The target is a reverse transcriptase-like protein from candidate phyla bacteria.

Target sequence: MVLYTDGGARGNPGPAAVGAVAYDAAGKELFRLSKYIGETTNNVAEYRAVVVGLEALKKRLGLRKTKEAEVEVRLDSELVARQLNGAYQVKEEHLWPWFMRVHNLRVAMFPRLCFTHIPRAQNAQADALVNAALDAQDAVGR

Starting minibinder sequence: QPLFYFERSYNREELEQHLPILQQMLGAFEKGGMYPPEDEDDDESEEERERSQQNSLEWLREQIAVAKALLAAQ

Co-folded model of the target and the binder:
Amino acid sequence: MVLYTDGGARGNPGPAAVGAVAYDAAGKELFRLSKYIGETTNNVAEYRAVVVGLEALKKRLGLRKTKEAEVEVRLDSELVARQLNGAYQVKEEHLWPWFMRVHNLRVAMFPRLCFTHIPRAQNAQADALVNAALDAQDAVGR
Amino acid sequence: QPLFYFERSYNREELEQHLPILQQMLGAFEKGGMYPPEDEDDDESEEERERSQQNSLEWLREQIAVAKALLAAQ
Repeated sequence: MVLYTDGGARGNPGPAAVGAVAYDAAGKELFRLSKYIGETTNNVAEYRAVVVGLEALKKRLGLRKTKEAEVEVRLDSELVARQLNGAYQVKEEHLWPWFMRVHNLRVAMFPRLCFTHIPRAQNAQADALVNAALDAQDAVGR
Repeated sequence: QPLFYFERSYNREELEQHLPILQQMLGAFEKGGMYPPEDEDDDESEEERERSQQNSLEWLREQIAVAKALLAAQ
């Protein structure tokens, strides 16, 4: 199954949101979500999107199916994908809590998890969900 | 079970680059305060957070031990 994630801020730091869309192995949409996450950096938002997406997938499938599933997370941040694959060190201390949260989810729930960097054009649905959450929060603040 | 950080082959140079960062992470997590903010959809109980903290410390100690063993074997 495939999980598309995107996270972004308007400003770095600035108002930030996450978006995620999940598909089963047959290509059927399992869920989509968007969430305003407060003020943070683009990279924290990208990590947070992975966490929120995996937690939602766990909630949808339950423990047993989650442990049996091969899950590919697709994201348009090359840095975050390479850090989560262990290719790049995570030098930025503010990313460490989120990096470790993904690790804890992997060990506990997702033993067959991988991360794939994709072009931004291929992540349009997750990007739209981020923008929708940011636009909705902007309207509240008015 | 394969460890997240070492699910792939690492050469000596890569291990030498990762090891000091892993050690810095362990030090930070041992001091506390490396948890996500509480306002992040707290479905977790206090006991679940404590277990997650211990899992993080154990994992970091394991990664560091494995990295050191692999470097010593080279």

All structures and effects on binding described here are computed, not measured by experiment.

The predicted affinity conferred by Q1R+F29L+E40F+L60I falls far below that of the starting design. Binder Phe29 rests against target Trp96 and Met100, whereas Leu29 holds neither, and binder Met25 also loses Met100. Ile60 keeps its contact, and positions 1 and 40 contribute little before or after, so the missing aromatic ring at 29 is the likeliest cause. The start remains the working design.

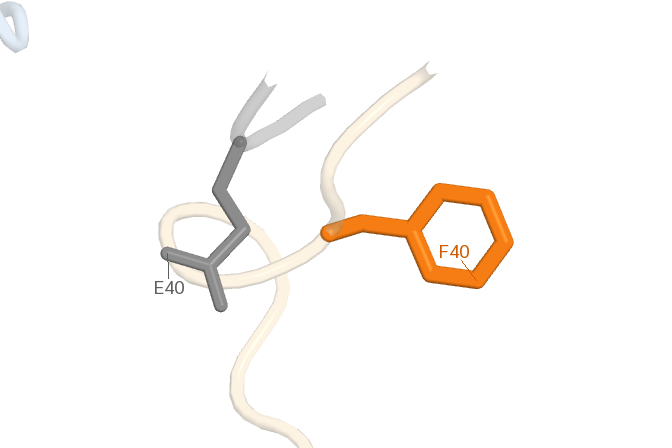
E40F, with the old binder laid onto the new pose, the old side chain gray and the new one orange; target residues, blue in close-ups, are too distant to be drawn. The close-ups each come from a single predicted structure, whose polar contacts are dashed; the description keeps to bonds found in a majority of the models.

D39E+D41E+S52F+N55M seems to help predicted binding, and this mutant becomes the working design. In the binder's second helix, Ser52 trades a hydrogen bond to target Asn104 for a phenyl ring lying across Pro97, Met100 and Arg101. Binder Met55 settles against Asn104, and binder Phe6 gains target His103. The added nonpolar contact plausibly outweighs the lost salt bridge from Asp41 to target Lys35.

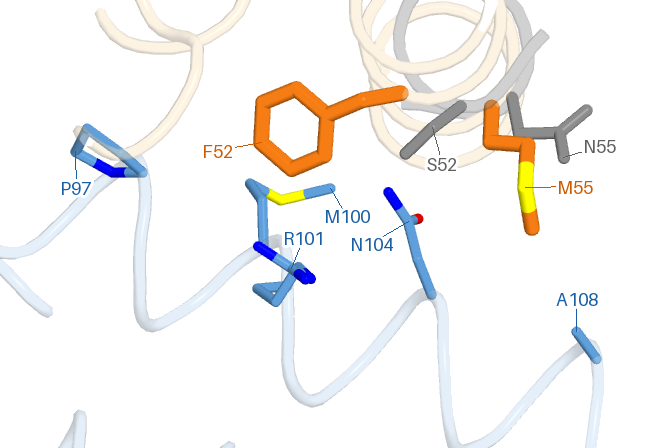
S52F and N55M with target Pro97, Met100, Arg101, Asn104 and Ala108.

The F6N+M34F+F52V+L60N mutant looks, in the prediction, like a far worse binder than the working design. It cannot be placed reliably on the target, so its contacts are unknown. Polar asparagines replace binder Phe6 and Leu60, which lay against target residues including Leu84, Phe115 and Met100, and position 52 shrinks. Too much hydrophobic surface may have gone at once.

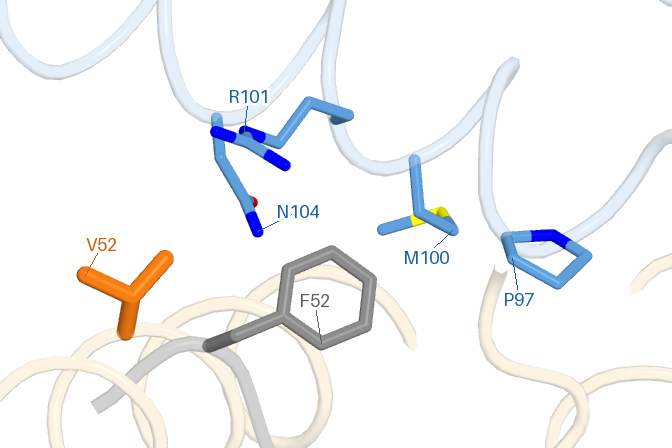
F52V, laid onto the earlier design's pose, with target Pro97, Met100, Arg101 and Asn104.

Against the target, F6A+F52A+M55A+W59F is predicted to perform worse than the working design. The alanines give up most of the binder's side-chain contact at these positions, although Ala52 makes a backbone hydrogen bond to target Asn104. Phe59 misses target Phe99, and the pose shifts. Smaller side chains probably leave the interface underfilled.

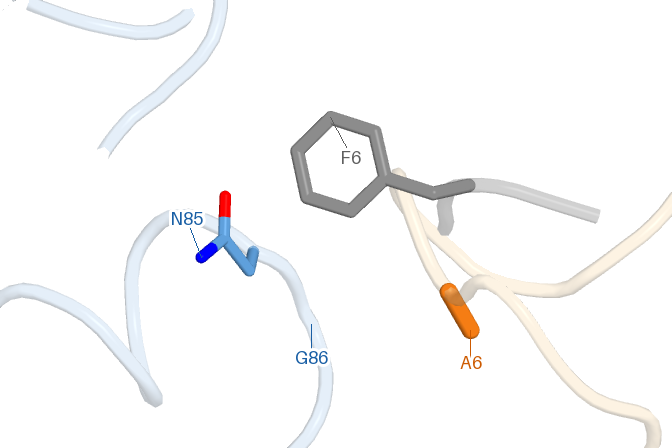
F6A with target Asn85 and Gly86, the old binder laid onto the new pose.

The computed affinity conferred by P36V+W59F roughly equals that of the working design, which is retained. Binder Phe59 keeps target Met100 and His103 but loses Phe99. In the loop between the binder's helices, Val36 preserves contact with target Pro97 and Trp98 and adds a backbone hydrogen bond to Arg101. The substitutions may each be neutral, or they may cancel.

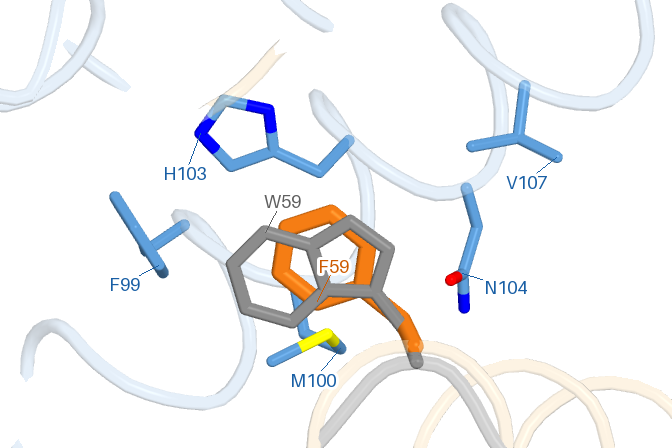
W59F with target Phe99, Met100, His103, Asn104 and Val107.

E38Q+L60S seems to hurt predicted binding. Binder position 38 has no lasting contact as either glutamate or glutamine. Leu60, in the second helix, sits against target Met100, which the short, polar serine only grazes. Losing that hydrophobic pairing is the more likely explanation.

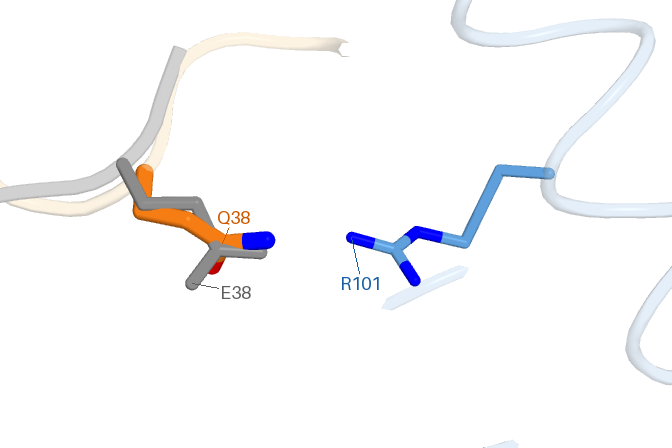
E38Q with target Arg101.

As modelled, Y5K+F6D+H18Q+M34K looks like a much worse binder than the working design. Charged residues at binder positions 5 and 6 abandon the aromatic contacts around target Gly86, Phe99 and His103, and Gln18 lacks the histidine's hydrogen bond to the Gly86 backbone. Binder Lys34 exchanges target Trp96 and Pro97 for a salt bridge with Glu93, and the pose moves. New charge pairs appear to be poor compensation for these losses.

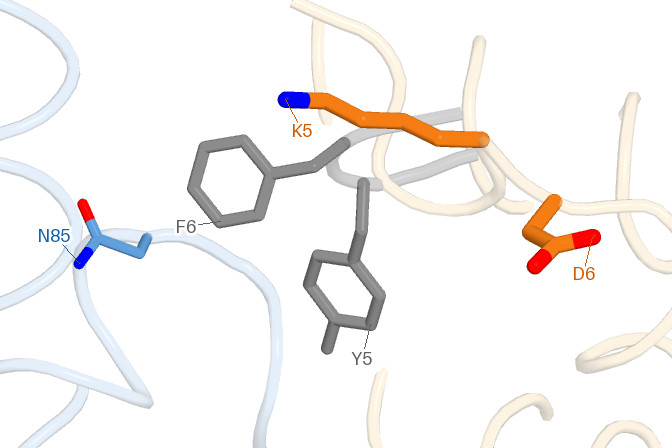
F6D and Y5K with target Asn85, the old binder laid onto the new pose.

Y5P+F6G+P36V+F52A is expected to perform far worse against the target than the working design. The binder loses the rings at 5, 6 and 52, which together covered target residues including Leu84, Phe99 and Met100. Binder Phe4 moves onto Gly86 and Phe99 of the target, and Pro5 and Ala52 form backbone hydrogen bonds, but these apparently cannot replace the aromatic surface.

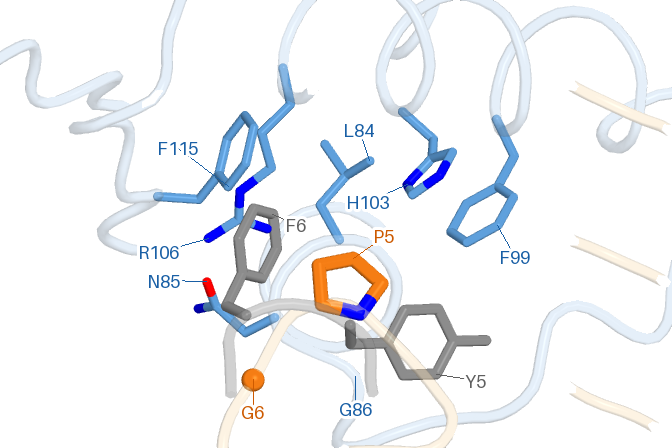
F6G and Y5P with target Leu84, Asn85, Gly86, Phe99, His103, Arg106 and Phe115.

The predicted affinity conferred by R8E+E38R trails that of the working design. Binder Arg8 hydrogen-bonds to the backbone of target Gly86, while Glu8 makes no lasting contact, and the bond from binder His18 to Gly86 disappears too. Arg38 finds no partner. Despite new salt bridges from Glu39 to target Lys35 and Arg48, the looser hold around Gly86 probably dominates.

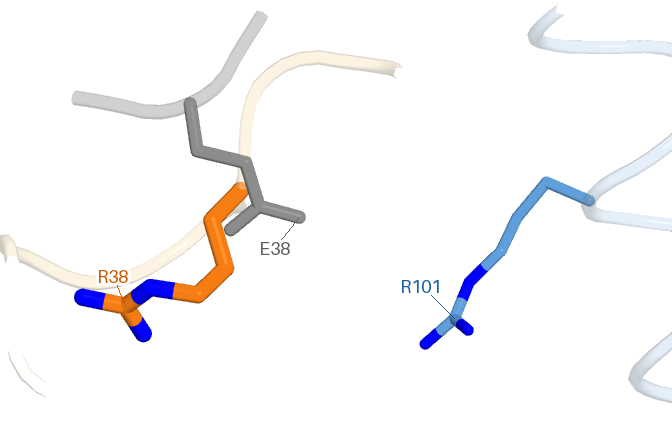
E38R with target Arg101.

Y10N+M55P seems to hurt modelled binding severely. Binder Tyr10 lies against target Gly86 and hydrogen-bonds to its backbone, and the shorter asparagine does neither. Pro55 scarcely reaches target Asn104 and may distort the binder's second helix, since proline lacks a backbone amide hydrogen. The pose shifts, and either substitution could be responsible.

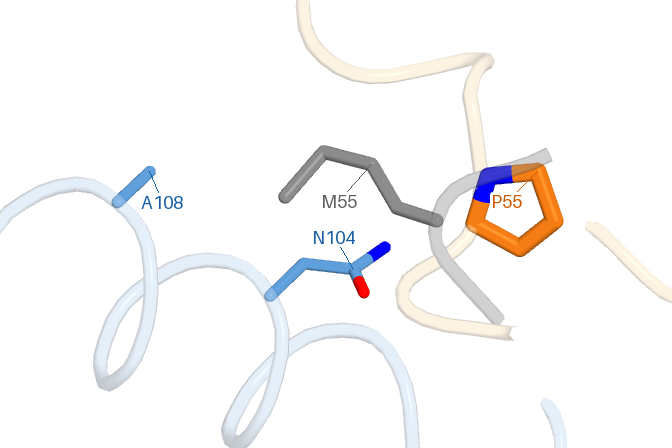
M55P with target Asn104 and Ala108.

In the prediction, Q17M+I21V+S56L+W59N looks like a far worse binder than the working design. Binder Asn59 hydrogen-bonds to target Asn104 but surrenders the tryptophan's contacts with Phe99 and Met100. Leu56 reaches Met100 at the price of the serine's bond to Asn104, and in the binder's first helix Val21 falls short of target Lys91. Removing the large indole is a plausible main cost, though it is not isolated.

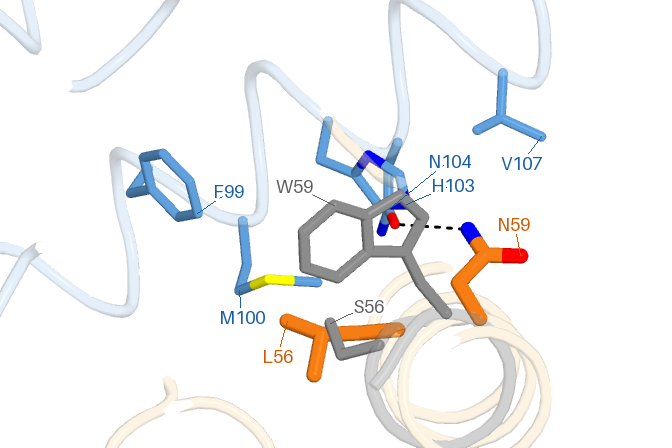
W59N and S56L with target Phe99, Met100, His103, Asn104 and Val107.

Against the target, E39S+F52Y is computed to perform on par with the working design, and it is not adopted. Binder Tyr52 covers target Pro97, Met100 and Arg101 as phenylalanine does, and adds hydrogen bonds to the Pro97 backbone and Asn104. Ser39 only brushes target Arg48. The ring appears to be the useful feature, with little gained from the hydroxyl.

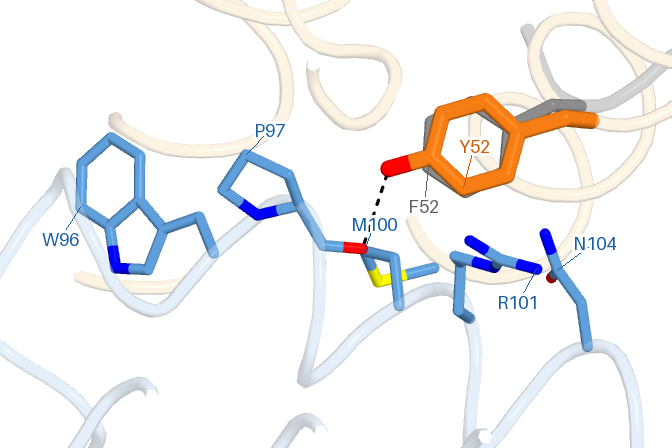
F52Y with target Trp96, Pro97, Met100, Arg101 and Asn104.

The modelled affinity conferred by P36L+S56H lags far behind that of the working design. Both residues keep the old contacts, with Leu36 adding target Arg101 and His56 adding target Met100. Binder Phe52, however, comes away from Pro97 and Met100. Crowding is possible, but the contacts do not explain so large a drop.

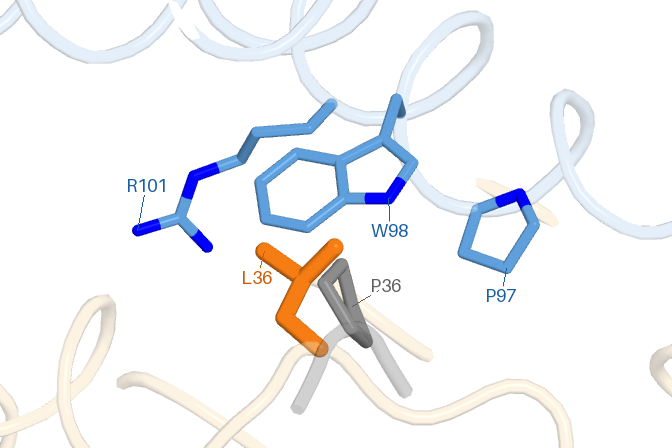
P36L with target Pro97, Trp98 and Arg101.

P36V+E38F seems to help predicted binding and is carried into the working design. Binder Glu38 had no lasting partner, whereas Phe38 lies against target Arg101. Val36 also meets that arginine, and binder Pro37 hydrogen-bonds to it through the backbone. Meanwhile Phe6 leaves target His103, and Phe52 leaves target Pro97 and Met100. Aromatic rings suit arginine's flat, charged group, so Phe38 may drive the gain, although it is not tested alone.

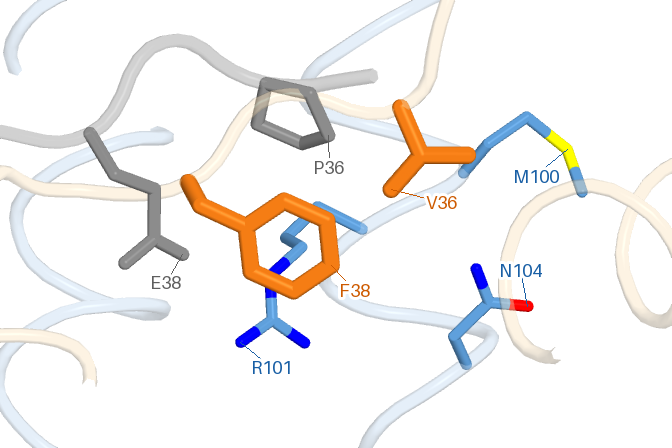
P36V and E38F with target Met100, Arg101 and Asn104, the old binder laid onto the new pose.

M34F+E40D looks, as computed, like a worse binder than the new working design. Binder Met34 spans target Glu93, Trp96 and Pro97, while the stiffer phenylalanine reaches only Pro97. Asp40 gains a salt bridge with target Lys59, but neighbouring Glu41 loses its links to target Lys35 and Lys59. Either the poorer fit or the rearranged loop could account for the decline.

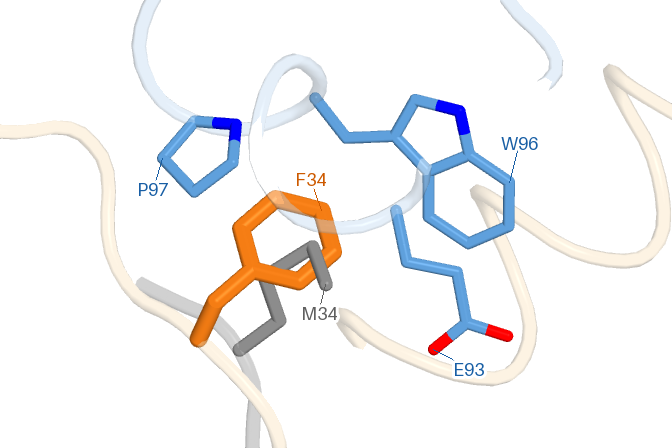
M34F with target Glu93, Trp96 and Pro97.

Against the target, F6G+Y35H is predicted to perform better than the working design, and it takes over that role. Binder Phe6 has by now no stable contact, so removing its ring sacrifices little, and position 35 only skims target Pro97 with either side chain. Binder Arg8 gains target Ala87, while Met55 loses target Val107. Glycine may let the N-terminal loop settle, but the contacts offer no clear explanation.

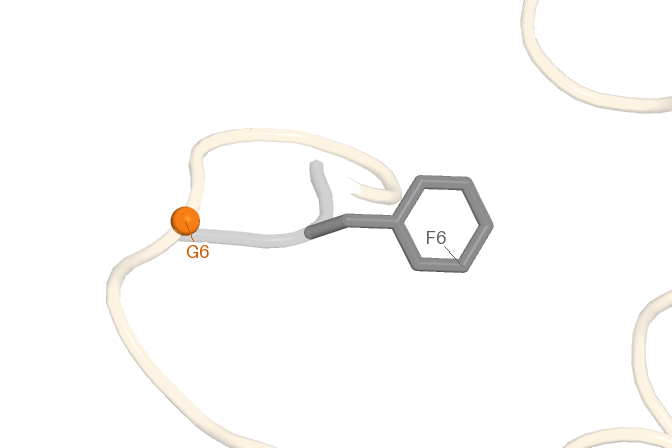
F6G, with no target residue close enough to be drawn.

The expected affinity conferred by I21L+D43S trails that of the working design. Binder Leu21 meets target Gln89 and Lys91 as isoleucine does, yet nearby Gln17 and His18 lose their hydrogen bonds to target Gln89 and Gly86. Ser43 escapes the like charge of target Glu55 but forfeits a salt bridge with Lys58. Both sets of lost polar contacts may contribute.

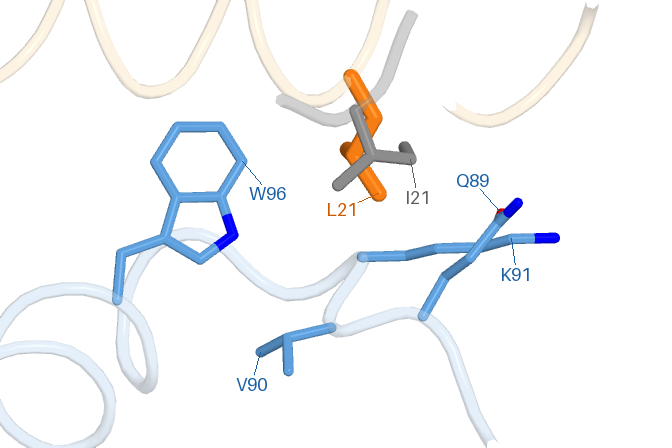
I21L with target Gln89, Val90, Lys91 and Trp96.

D42E+S56A seems to hurt computed binding. Binder Asp42 forms a salt bridge with target Arg101 that glutamate does not reproduce, suggesting that side-chain length matters as well as charge. Ala56 touches target Met100 but has no hydroxyl to bond with Asn104. Binder Pro37 also loses its backbone bond to Arg101.

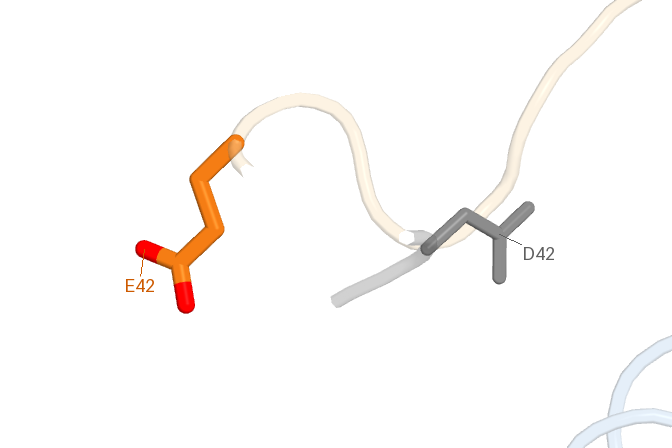
D42E, with the old binder laid onto the new pose and no target residue near enough to be drawn.

The E44V+F52A+M55F+W59F mutant looks like a worse binder than the working design in the prediction. Val44 drops the salt bridge to target Arg101. Binder Phe52 now lies along target Asn104, Ala108 and Met109, and alanine keeps only its backbone bond to Asn104. Phe59 again misses target Phe99, while Phe55 adds almost no contact. The losses probably accumulate.

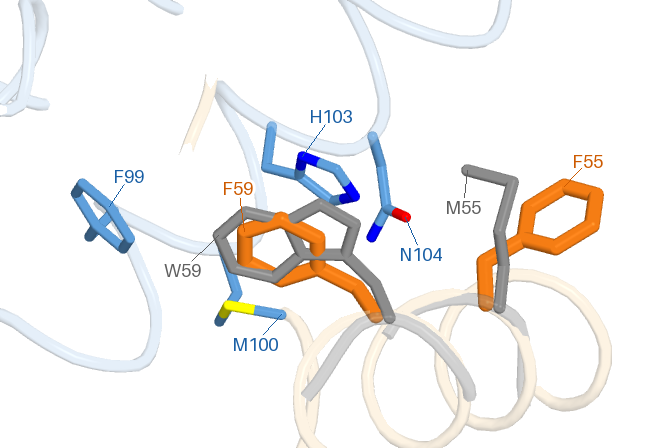
W59F and M55F with target Phe99, Met100, His103 and Asn104.

The best design overall carries F6G+Y35H+P36V+E38F+D39E+D41E+S52F+N55M. It is predicted to bind far better than the start, and its interface is modelled with confidence.

Final sequence: QPLFYGERSYNREELEQHLPILQQMLGAFEKGGMHVPFEEEDDESEEERERFQQMSLEWLREQIAVAKALLAAQ

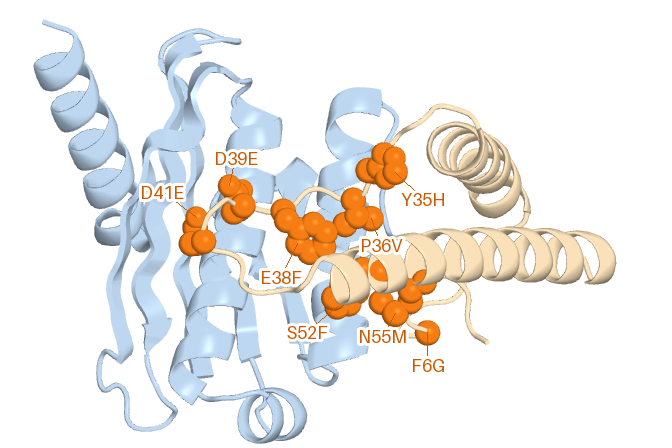
The final complex, with the target pale blue, the binder pale orange and side chains that differ from the start as orange spheres.

The predictions favor a binder that covers the target's helical patch of Trp96, Pro97, Phe99 and Met100 with sizeable nonpolar side chains, here Met25, Phe29, Met34, Trp59 and Leu60. They also favor an aromatic ring at binder position 52, where phenylalanine and tyrosine fare alike, and Val36 with Phe38 beside target Arg101. Phenylalanine at binder position 59 is tolerated in one combination but consistently misses target Phe99.

Around that core, the favored designs keep hydrogen bonds from binder Tyr10 and His18 to the backbone of target Gly86, and from a small Ser56 to target Asn104. Acidic binder residues at 39 and 41 to 44 pair with target Lys35, Arg48, Lys58 and Arg101. Binder position 6 depends on context, with glycine acceptable once the ring has left the interface.

The predictions argue against small or polar residues at binder positions 59 and 60, losing the ring at 29 or 52, replacing Ser56, proline in the second helix, and trading hydrophobic contact for charge. Because every mutant combines substitutions, these preferences for individual positions remain inferences.